User: My target is a DUF2203 domain-containing protein from a Candidatus Diapherotrites archaeon, possibly just one domain of it, and my binder is an antibody Fv.

Target: MTRRYFTLAEAQRALPKVKLHLEKLMALQDEVIALSGVKVHAEQMDLTAHVLAININKRFHELSFKYYAELEAVTKLGVHIKDVSQGIVDFYSKLGEKDIMLCWQFDEPAILHYHTEEDGFEGRKPIQELNQKLAEEIRSLL

Starting design: VH: QVQLVQSGAEVKKPGASVKVSCKASGYSDHYRLMHWVRQAPGQRPEWMGWIGSLLEFAKYSQKFQDRVNLTRDTSASTVFMELINLRFEDTAIYYCIRSYLGFPWGQGTLVTVSS VL: EIVLTQSPLSLPVTLGQPASISCRSSQDPLPKYKNSSFNWFQQRPGQSPRRLIYKISNRDSGVPDRFSGSGSGTDFTLRISRVEAEDIGVYYCMQLPGLILTFGQGTRLEIK

What is the site like?

Model: It is mostly helical, with strand and loop residues nearby, and mixes hydrophobic patches with acidic side chains. All structures and outcomes here come from computation, not laboratory measurement. H: and L: mark the antibody's heavy and light chains, target residues have no prefix, and numbering is sequential along each chain.

User: What does L:G98Y do in CDR-L3?

Model: L:Gly98 only grazes Ile33. With tyrosine the design ranks higher, so the change is kept. L:Tyr98 rests against Ser36 and Gly37, while L:Asn35 gains contact with Ile33 and L:Asn58 loses Glu122. The small serine and glycine probably let the ring lie close to the target's backbone.

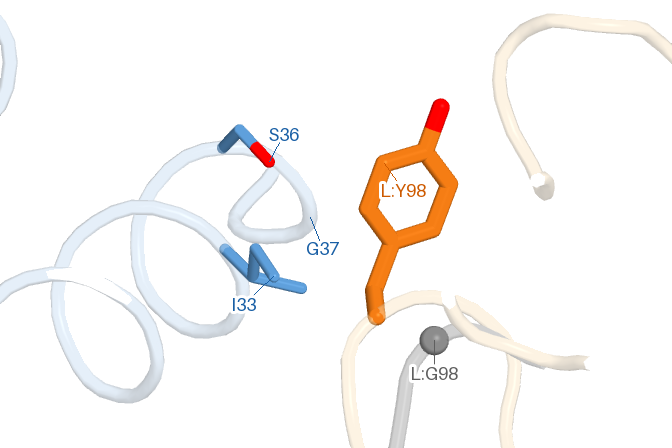
L:G98Y near Ile33, Ser36 and Gly37, with the old side chain gray, the new one orange and target residues blue. These views use one predicted model apiece and draw its polar contacts as dashes; some don't hold up in repeat predictions, and the text doesn't count them.

User: And H:L33Y, in CDR-H1?

Model: H:Leu33 lightly brushes Glu31 and Ala34. By the model, this design is far less likely to bind, and leucine stays. No reliable pose emerges, so there are no new contacts to read. One guess is that tyrosine's hydroxyl finds neither room nor a partner here.

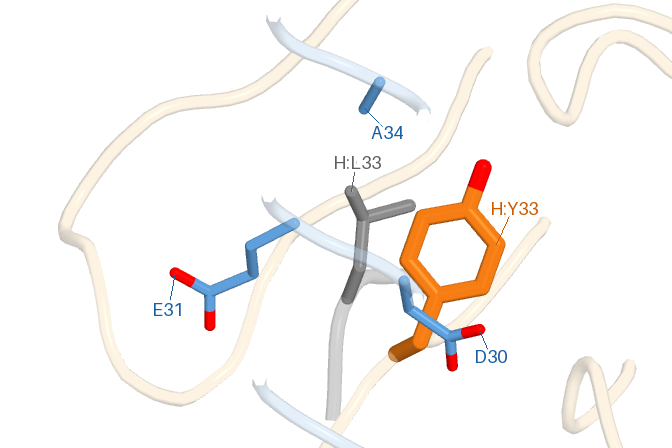
H:L33Y with the target's Asp30, Glu31 and Ala34.

User: What about H:L55I in CDR-H2?

Model: H:Leu55 lies against Glu31, Leu35 and Leu63, and its backbone hydrogen-bonds to Glu31. The change is computed to be favorable and joins the best design so far. Isoleucine keeps all of these except Leu63, which the neighboring H:Leu54 takes over while giving up Ala27. The loop may settle more comfortably, though the contacts do not clearly explain the gain.

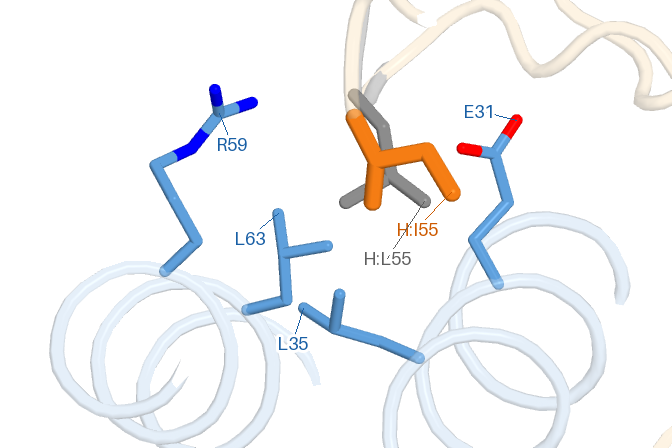
H:L55I beside Glu31, Leu35, Arg59 and Leu63.

User: How does H:G52H fare in the same loop?

Model: H:Gly52 makes only marginal contact with Glu31. The design ranks far lower and is dropped. Histidine meets Ala27 and hydrogen-bonds to Asp30, but the pose shifts. H:Ser28 and H:Arg32 gain contacts, while H:Ser53 loses its hydrogen bonds to Glu31 and H:Leu54 leaves Leu28. The added bulk probably unseats the loop, at a cost the new contacts cannot repay.

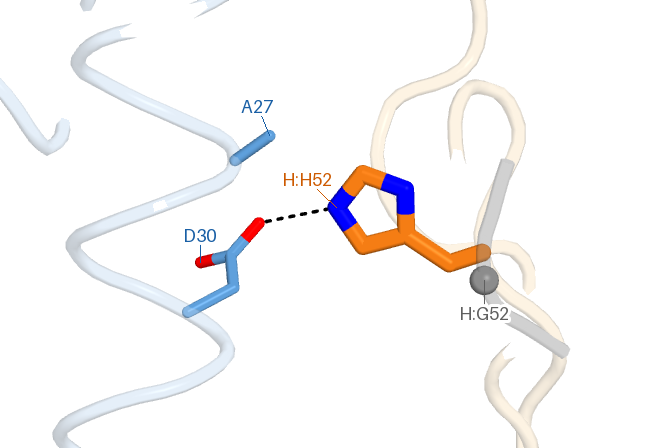
H:G52H near Ala27 and Asp30, with the old binder overlaid on the new pose.

User: What happens with L:K55L in CDR-L2?

Model: L:Lys55 forms a salt bridge with Asp83. Replacing it is computed to be unfavorable, so lysine remains. Leucine hardly reaches Asp83 and has no charge to pair with its carboxylate, which likely accounts for the loss.

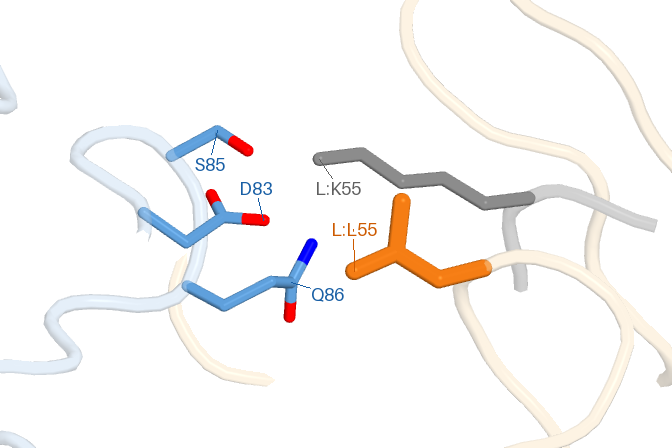
L:K55L alongside Asp83, Ser85 and Gln86.

User: And L:L99V, in CDR-L3?

Model: L:Leu99 sits against Asp30 and Ala34. The design ranks about level with the best design so far, which keeps its leucine. Valine touches Ile33 and Ala34, suggesting that either aliphatic side chain can cover this stretch of helix.

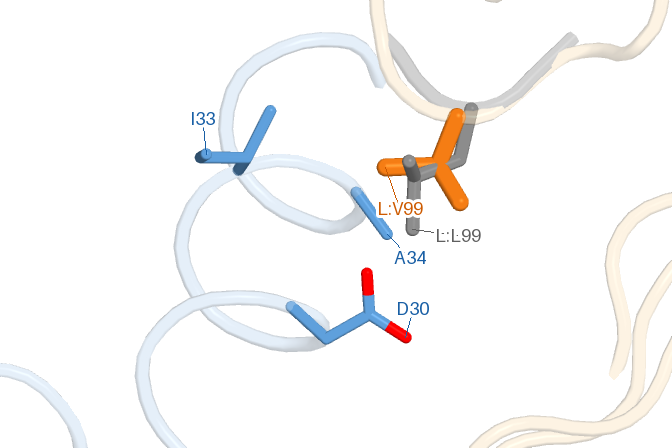
L:L99V with Asp30, Ile33 and Ala34.

User: What does H:I55H do?

Model: H:Ile55 contacts Glu31 and Leu35, with a backbone hydrogen bond to Glu31. The change is computed to be roughly neutral and is not kept. Histidine also touches both and hydrogen-bonds to Glu31, and it reaches Leu63. Nearby, H:Glu56 forms a salt bridge with Arg59, H:Leu54 regains Ala27, and H:Phe57 trades Val38 for Asn55. Extra contacts evidently need not improve a design.

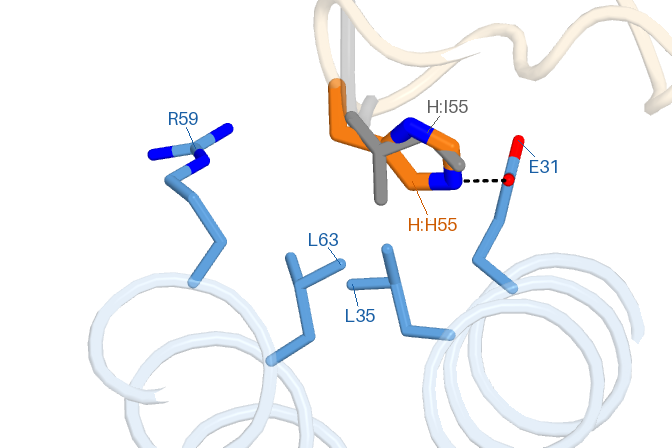
H:I55H among Glu31, Leu35, Arg59 and Leu63.

User: What if L:Y98G restores the original glycine?

Model: L:Tyr98 covers Ser36 and Gly37. Without it, the model finds the design far less likely to bind, so tyrosine stays. Glycine merely skims Ile33, and a new hydrogen bond from H:Lys59 to the Gly37 backbone does not compensate. This supports the idea that the ring's packing matters.

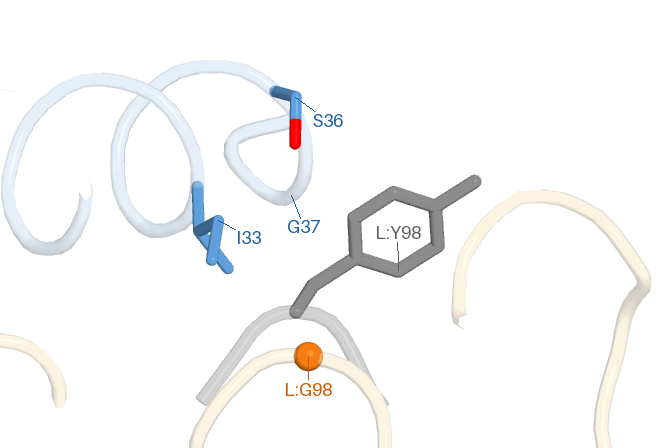
L:Y98G next to Ile33, Ser36 and Gly37.

User: How about H:I55V?

Model: H:Ile55, again, leans on Glu31 and Leu35. The ranking hardly moves, and isoleucine is retained. Valine loses the packing against Glu31 but keeps the backbone hydrogen bond and the Leu35 contact. With isoleucine, histidine and valine comparable, the position seems tolerant, and why leucine trails remains unclear.

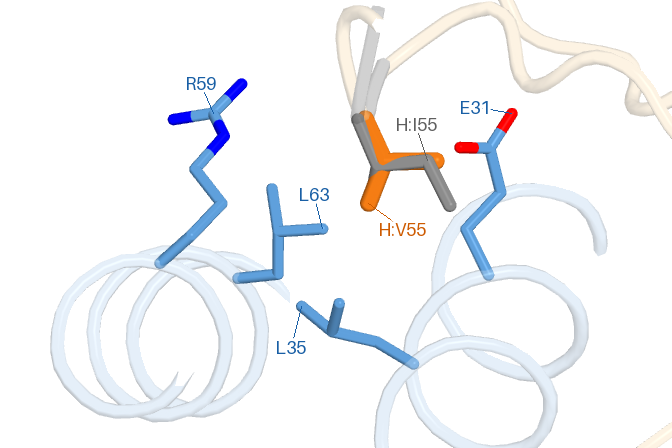
H:I55V facing Glu31, Leu35, Arg59 and Leu63.

User: What comes of H:S99Y in CDR-H3?

Model: H:Ser99 hydrogen-bonds to Asp30. The change is computed to be strongly unfavorable and is discarded. The model cannot place this binder with confidence. Plausibly, serine's short reach puts its hydroxyl right at the carboxylate, whereas tyrosine overshoots and crowds the interface.

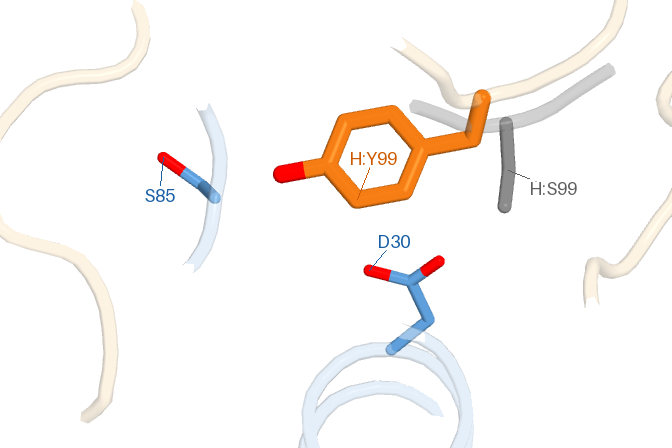
H:S99Y with the target's Asp30 and Ser85.

User: And H:L33F, back in CDR-H1?

Model: In the best design so far, H:Leu33 rests on Glu31. By the model, the new design is about as likely to bind, so leucine stays. Phenylalanine spans Asp30, Glu31 and Ala34, and the backbones of H:Leu101 and Ser85 form a hydrogen bond. Since a ring fits, tyrosine's hydroxyl looks like the earlier problem, although that design also differs at H:55.

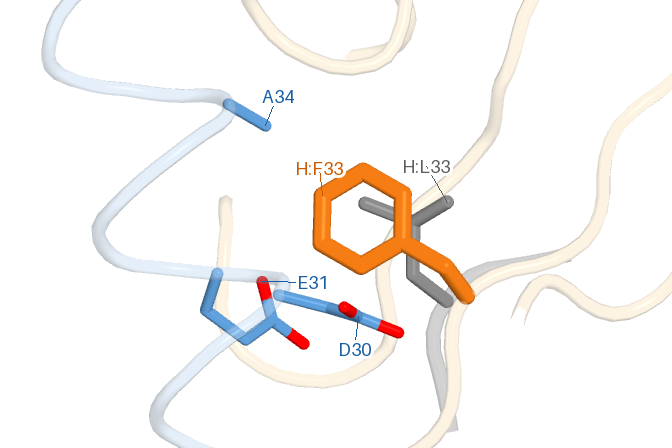
H:L33F beside Asp30, Glu31 and Ala34.

User: What does H:Y100G do in CDR-H3?

Model: H:Tyr100 lies against Met26. The glycine version ranks higher and becomes the best design so far. Glycine scarcely touches Asp30, but H:Arg32 gains a salt bridge to that residue. Removing the ring may provide the room or flexibility for this charge pair to form.

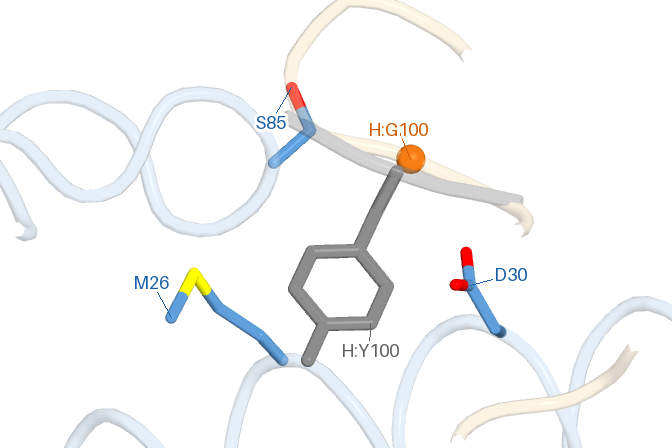
H:Y100G near Met26, Asp30 and Ser85.

User: How does H:L54R fare in CDR-H2?

Model: H:Leu54 nestles against Ala27, Leu28 and Glu31, and its backbone hydrogen-bonds to Glu31 and Arg59. The design ranks about the same, so leucine is kept. Arginine preserves those bonds and exchanges Ala27 for Leu63. Its long aliphatic stem probably stands in for leucine, with no evident benefit from the charge.

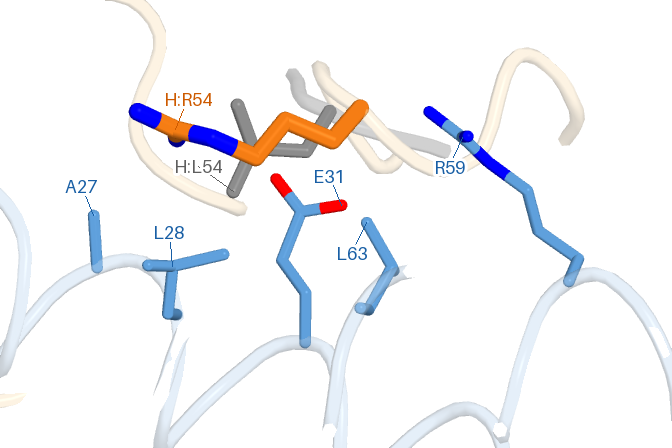
H:L54R among Ala27, Leu28, Glu31, Arg59 and Leu63.

User: And L:N35Y, in CDR-L1?

Model: L:Asn35 now has no consistent contact with the target. The change is computed to be essentially neutral and is not adopted. Tyrosine finds no lasting contact either, presumably because this position lies at the interface's edge.

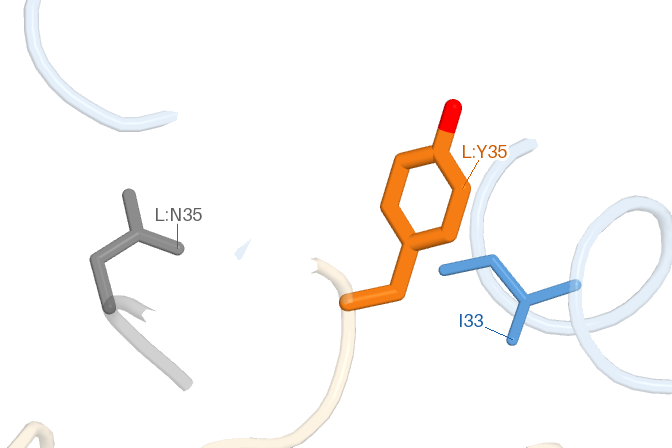
L:N35Y and Ile33, with the old binder overlaid on the new pose.

User: Which design is best overall?

Model: The one carrying L:G98Y + H:L55I + H:Y100G. It ranks far higher than the starting design, and its interface is predicted with moderate confidence.

Final design: VH: QVQLVQSGAEVKKPGASVKVSCKASGYSDHYRLMHWVRQAPGQRPEWMGWIGSLIEFAKYSQKFQDRVNLTRDTSASTVFMELINLRFEDTAIYYCIRSGLGFPWGQGTLVTVSS VL: EIVLTQSPLSLPVTLGQPASISCRSSQDPLPKYKNSSFNWFQQRPGQSPRRLIYKISNRDSGVPDRFSGSGSGTDFTLRISRVEAEDIGVYYCMQLPYLILTFGQGTRLEIK

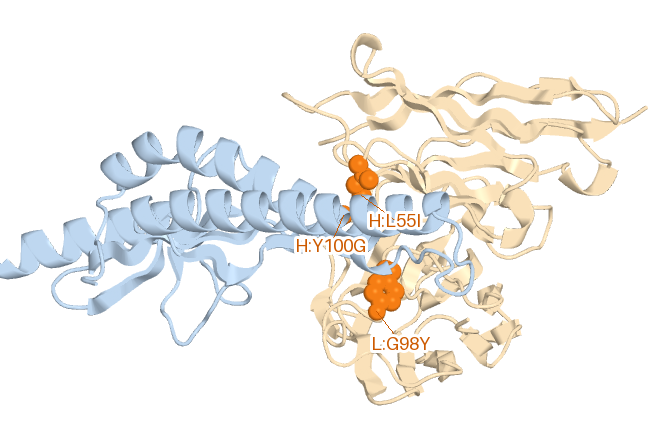
The whole final complex, with the target pale blue, the binder pale orange and side chains that differ from the start as orange spheres.

User: So what does this target want from a binder?

Model: The predictions favor a partner for each central acidic residue. Asp30 pairs with positively charged H:Arg32 and the small hydroxyl side chain of H:Ser99, Glu31 with the backbone from H:Ser53 to H:Ile55, and Asp83 with positively charged L:Lys55.

Around these, they favor aromatic and aliphatic cover: L:Tyr98 over Ser36 and Gly37, with H:Leu54, H:Ile55 and L:Leu99 along the helix, though those three accept some substitutes. H:Trp50 and H:Phe57 cover Val38, and H:Leu101 meets Met26, Gln86 and Phe106, but no change tests them. Glycine is preferred to the larger residues tried at H:52 and H:100.

The predictions argue against adding bulk at H:52 or H:99, placing tyrosine at H:33, restoring leucine at H:55, removing the charge at L:55, or losing the ring at L:98.